The surface covered by this nanobody lay on an acyl-CoA synthetase from Psychromonas, where a helical stretch bearing aromatic and acidic side chains ran beside a largely polar strand. All structures and binding changes described here came from a computer model's assessment of predicted interfaces, and none was measured.

Target sequence: MKKLTTLAAALLISTGALASTQVVHSEKNFNTDAFTDKAQAYEAGFAYVDNLENLSDAQLRQKLLIITQSPANNIEIDNSKVSVQEFAQQRGEIVYRAVVDVDYHFSTIKSDNH

Starting nanobody: QVQLVESGGGLVRTGGSLRLSCAASGSGVSGRAMKWYRQAPGLQREWIATISKGGDAYYASSVEGRFTGSRENEETVYLYLNNLEPEDTAVYYCEVYPKYSSEPYWGQGTQVTVSS

Residues are numbered sequentially along each chain, not by an antibody convention. At the start, the binder's framework residue W47 lay against target A39, Y42, E43 and F46, while binder K35 formed a salt bridge with target D50. CDR2 reached the strand from I77 to V82, and CDR1 and CDR3 met the helical stretch around D50 to N54.

The first mutant was G54R+D56T, both in CDR2, and the prediction was a large loss of affinity. Binder G54 had made no steady contact, but D56 had formed a salt bridge with target K81, which neutral threonine cannot do. The model could not place this mutant reliably, so the lost charge and the bulky arginine both remained suspects.

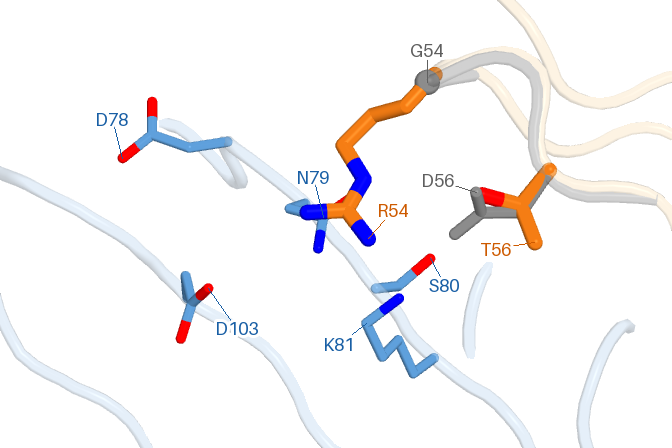
G54R+D56T near target D78, N79 and K81, with old side chains in gray, new ones in orange and target residues in blue. Only one of the repeated predictions is pictured each time, with dashes for its possible hydrogen bonds; the description keeps to bonds found in a majority of the models.

Given T50V+Y58F in CDR2, the mutant was expected to fall far short of the running best in binding. Binder T50 had rested on target F46, while Y58 lay against Y42, F46 and V82 and hydrogen-bonded to the V82 backbone. No dependable pose emerged. Each replacement removed a hydroxyl while roughly preserving shape, suggesting that nonpolar packing alone was not enough here.

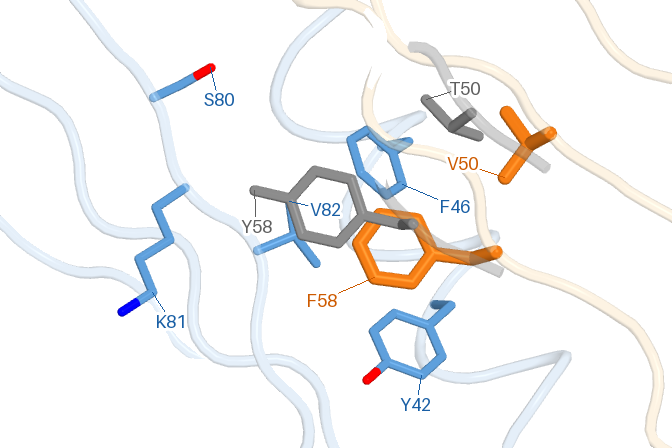
T50V+Y58F beside target Y42, F46 and V82.

The R32K+Y100G mutant looked, by prediction, like a better binder than the running best. In CDR1, R32 had formed a salt bridge with target E53 and hydrogen bonds to N54 and the D50 and E53 backbones; lysine kept only the salt bridge. In CDR3, glycine gave up the tyrosine's packing on target N54 but kept the backbone hydrogen bond to it. Binder K99 gained a hydrogen bond to the target E53 backbone, although binder E95 came near the like-charged D50. Perhaps glycine let the loop settle better, but the contacts did not clearly explain the gain. Both replacements were carried forward.

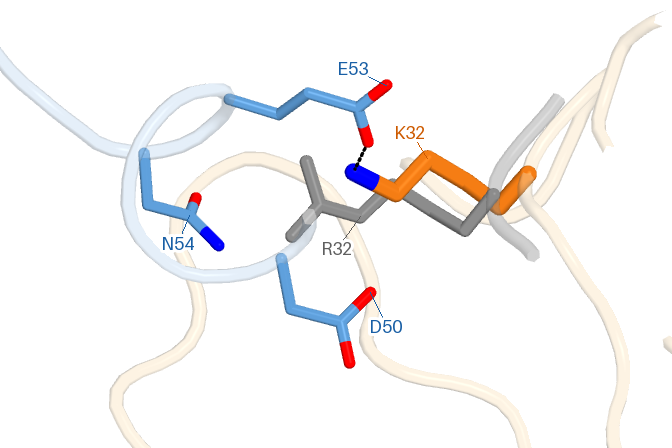
R32K beside target D50, E53 and N54.

Next came Y58K+S101Q, for which a large drop in affinity was predicted. Binder S101 in CDR3 now only grazed target N54, whereas Y58 held both aromatic packing and a hydrogen bond. The mutant's position on the target was uncertain. A flexible, charged lysine was plausibly a poor substitute for a ring against target F46 and V82.

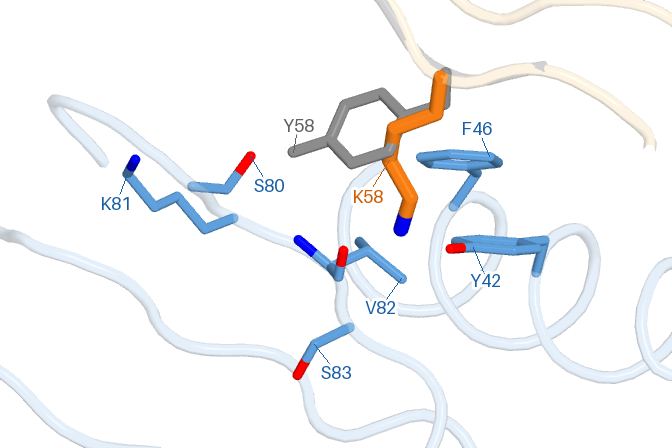
Y58K near target Y42, F46 and V82.

With P98S+S101R in CDR3, the mutant was expected to bind far less well than the running best. Both original residues had only brushed target N54, and no reliable pose was found, so lost contacts explained little. Proline restricts the backbone, and its removal may have loosened the loop; the arginine may also have been hard to accommodate.

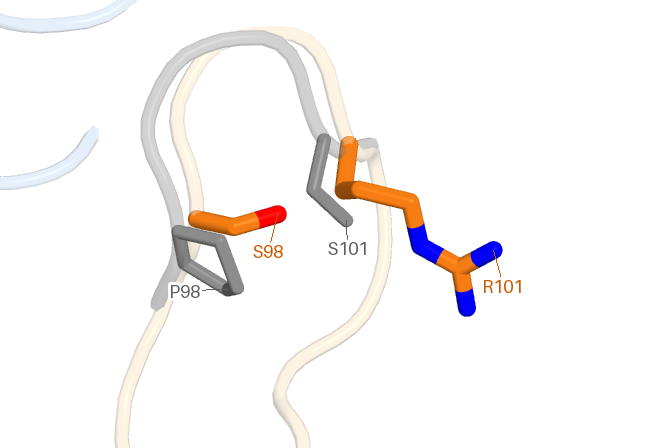
P98S+S101R, with no target residue close enough to be drawn.

The Y58D+S101E mutant looked like a much worse binder in the model, which gave it no settled pose. Short, charged aspartate could hardly cover target Y42, F46 and V82 as binder Y58 had. Glutamate at the binder's position 101 also added negative charge to a loop facing the acidic D50 and E53, a possible second penalty.

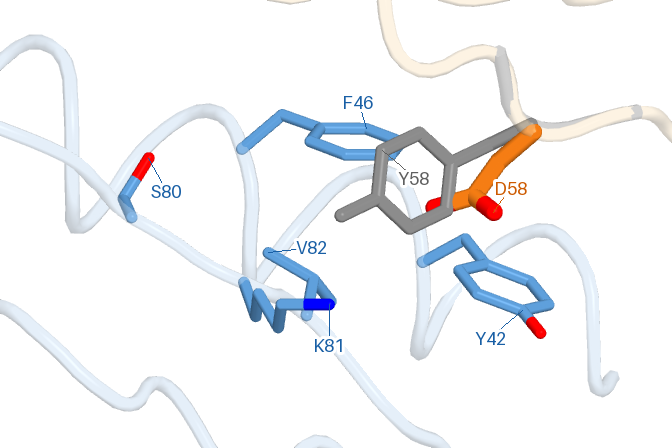
Y58D near target Y42, F46 and V82.

For Y97N+S102G in CDR3, the predicted outcome was a steep loss of affinity. Binder Y97 had lain against target D50, while S102 had no steady contact. The complex could not be modelled with confidence. Asparagine offers much less packing surface than tyrosine, and another glycine may have made the loop too mobile.

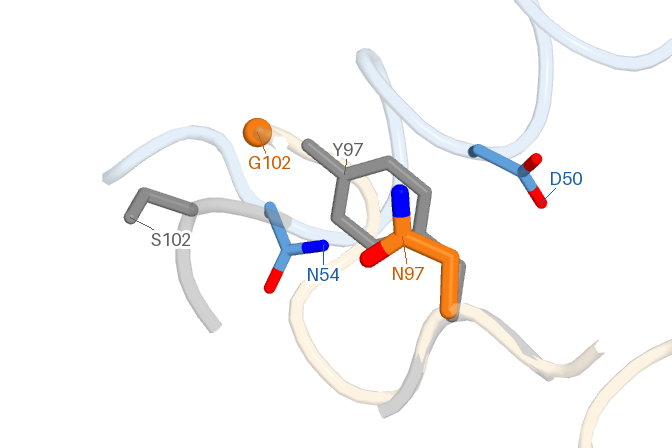
Y97N+S102G near target D50 and N54.

Given G31N+G54K, the mutant was expected to surpass the running best in binding the target. Position 31 in CDR1 made no steady contact before or after. In CDR2, G54 had scarcely reached target N79, whereas lysine packed against it. Neighbouring binder K53 also gained a salt bridge with target E53 and packing on D78. A closer fit of CDR2 was the likely explanation, though neither replacement was tested alone. This mutant became the running best.

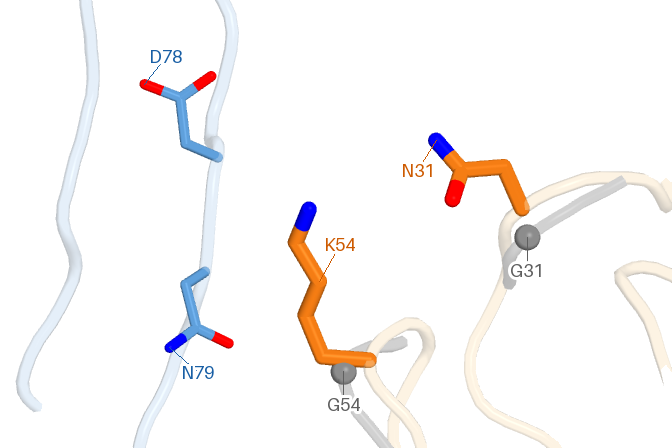
G31N+G54K with target D78 and N79.

The Y58V+P98S mutant looked far weaker than the running best in predicted binding, and its placement was unreliable. In the running best, binder Y58 packed on target F46 and V82 and bonded to the V82 backbone, while P98 made a backbone hydrogen bond to target N54. Valine lacks tyrosine's reach and hydroxyl, and serine may have altered the loop shape supporting the P98 bond.

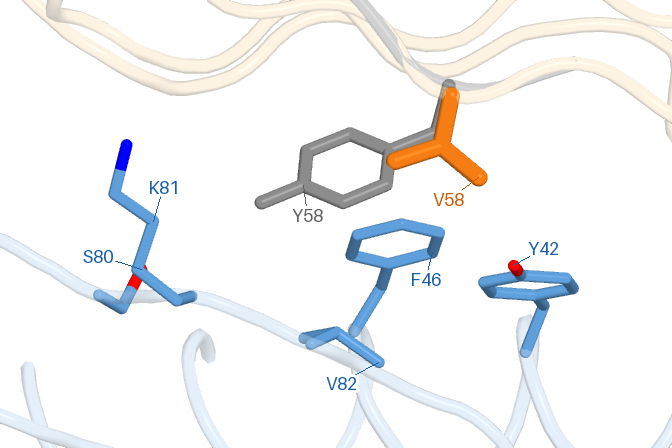
Y58V near target Y42, F46 and V82.

The following mutant, T50I+Y58V, brought a large predicted loss of affinity. Both binder residues had touched target F46, and the replacements yielded no trustworthy pose. Branched aliphatic side chains might seem suited to a phenylalanine, but these could supply neither a flat ring nor a side-chain hydrogen bond to V82.

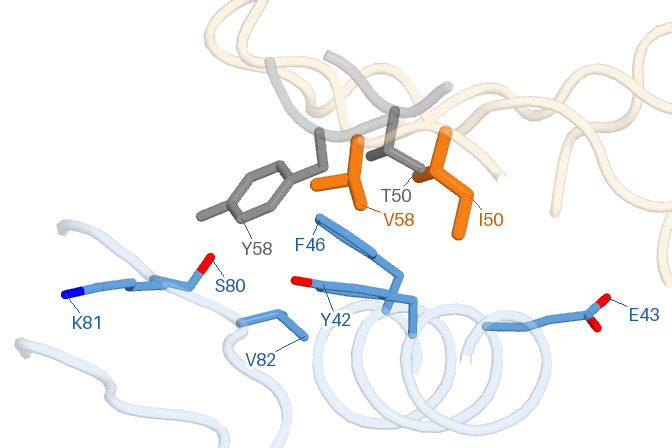
T50I+Y58V beside target Y42, F46 and V82.

With K54R+D56A, the mutant was expected to trail the running best by a wide margin in binding. Binder K54 had packed on target N79 and D56 had paired with K81; afterwards the model found no convincing arrangement. As in the first mutant, arginine at 54 arrived together with loss of the acid at 56, so their effects could not be separated.

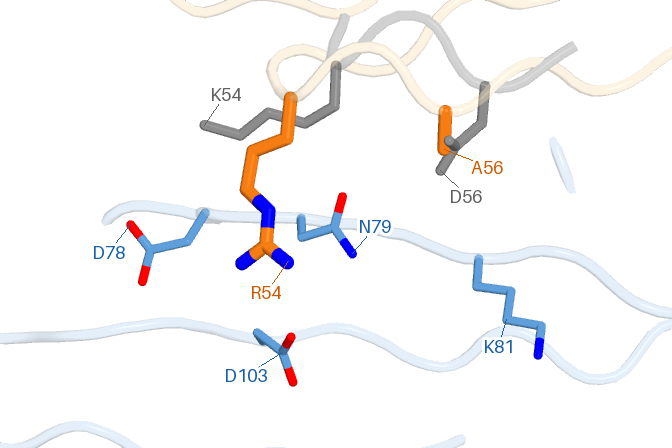
K54R+D56A near target D78, N79 and K81.

The Y97I+S101L mutant looked like a much poorer binder by prediction, with no well-defined pose. It replaced the ring lying on target D50 and the serine grazing N54 with purely nonpolar side chains. These probably suited that charged, polar end of the helix poorly.

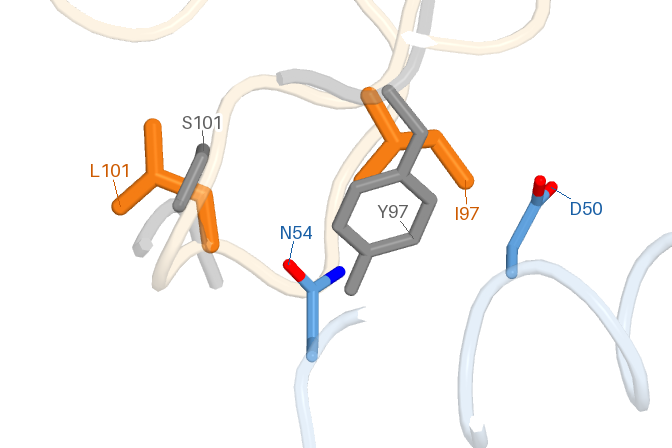
Y97I+S101L near target D50 and N54.

For K54N+D56E, the prediction was essentially no change in affinity. The binder's new asparagine traded packing on target N79 for hydrogen bonds to N79 and the D78 backbone. Glutamate kept the negative charge but lost the salt bridge, only skimming target S80 and K81, and binder K53 lost its packing on D78. The new bonds may have offset these losses, so the K81 salt bridge appeared dispensable in this setting. The running best was retained.

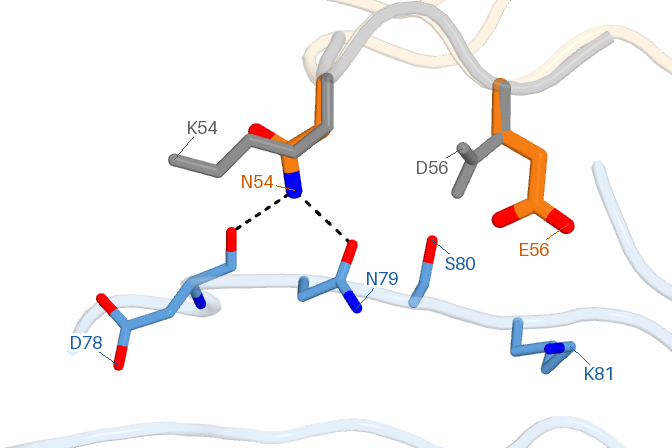
K54N+D56E beside target D78, N79, S80 and K81.

Given K53Q+Y58R in CDR2, the mutant was expected to fall well below the running best in binding, and it could not be placed with confidence. Binder K53 had linked helix and strand through a salt bridge to target E53, a hydrogen bond to the I77 backbone and packing on D78. Glutamine removed its charge, while arginine at 58 took away the ring on target F46 and V82. Either could have been costly.

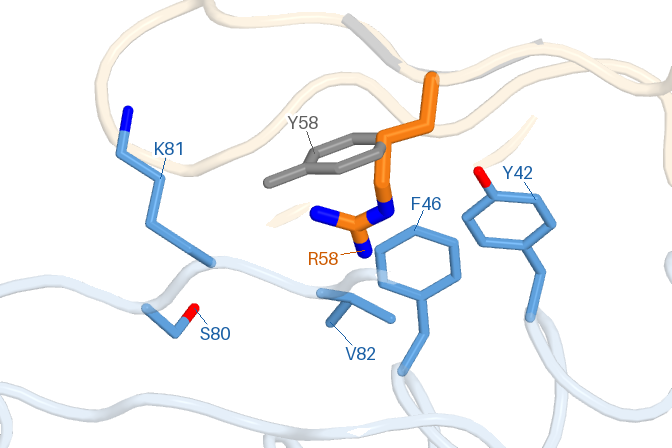
Y58R near target Y42, F46 and V82.

The G100A+S101K mutant looked like a far worse binder in the calculation, which left its pose unresolved. Binder G100 had bonded to target N54 through its backbone, and S101 had made little contact. Alanine could in principle keep that bond, as tyrosine once had, so the contacts gave no clear cause. The long lysine may have crowded the helix end.

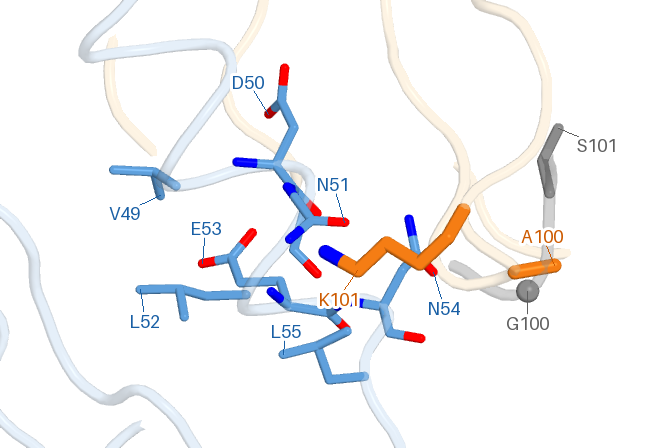
G100A+S101K near target D50, E53 and N54.

Then came K53R+Y58Q, with a large predicted fall in affinity and no credible pose. Arginine preserved the charge that binder K53 had offered target E53, though in a different shape. Glutamine could hydrogen-bond but had no ring to lay on target F46 and V82, again pointing toward the loss of Y58.

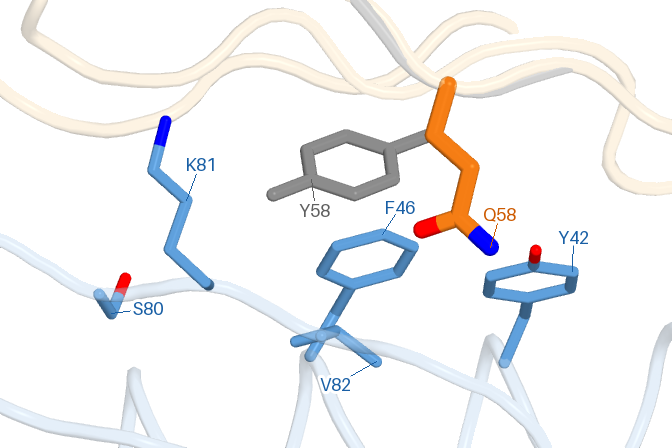
Y58Q near target Y42, F46 and V82.

With Y97R+G100L, the mutant was expected to bind much more weakly than the running best. Binder Y97 had packed on target D50, and G100 had bonded to N54. Arginine might have paired with D50, but no reliable pose emerged to support that. Losing the ring, or adding leucine's bulk to the loop, may have disturbed the fit of CDR3.

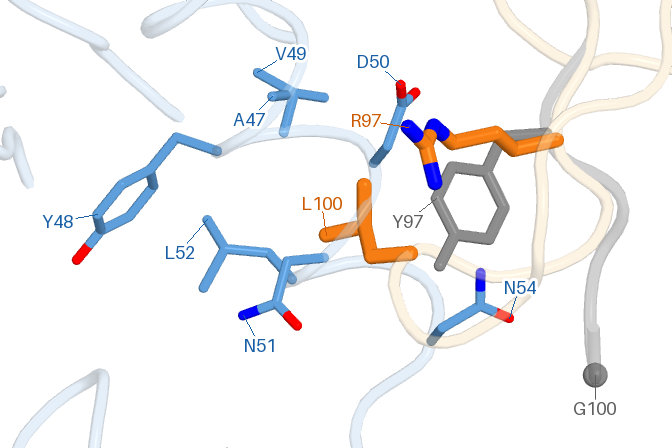
Y97R+G100L near target A47, D50 and N54.

The best design overall carried G31N+R32K+G54K+Y100G. It was predicted to bind far better than the starting nanobody, with moderate confidence in the modelled interface.

Final nanobody: QVQLVESGGGLVRTGGSLRLSCAASGSGVSNKAMKWYRQAPGLQREWIATISKKGDAYYASSVEGRFTGSRENEETVYLYLNNLEPEDTAVYYCEVYPKGSSEPYWGQGTQVTVSS

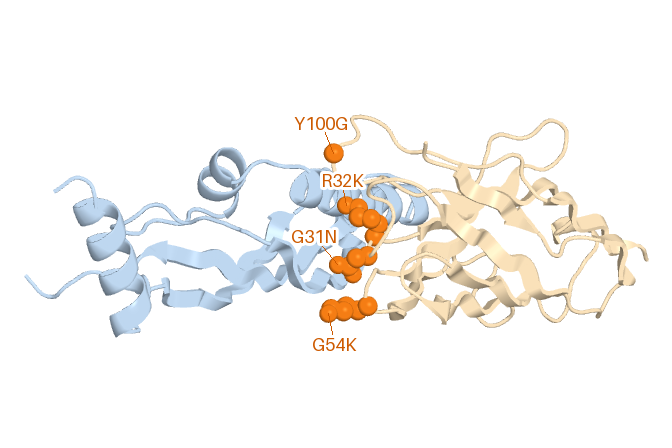
The whole final complex, with the target in pale blue, the binder in pale orange and side chains that differ from the start as orange spheres.

For this target, the predictions favored aromatic cover around F46, supplied by binder W47 and Y58 with T50 alongside, and a hydrogen bond from Y58 to the V82 backbone. They favored lysines at binder positions 32, 35 and 53 facing the acidic D50 and E53, with Y97 lying on D50. Along the strand, either K54 with D56 or N54 with E56 on the binder served about equally. In CDR3, they favored P98, K99 and G100 hydrogen-bonding to target E53 and N54, followed by a small serine at 101.

The changes to avoid were replacing Y58 or Y97, removing P98 or the hydroxyl of T50, enlarging S101, and combining arginine at 54 with a neutral residue at 56. Every mutant containing one of these had much lower predicted affinity, but each carried two replacements and lacked a reliable pose, so the blame on any single position remained an inference.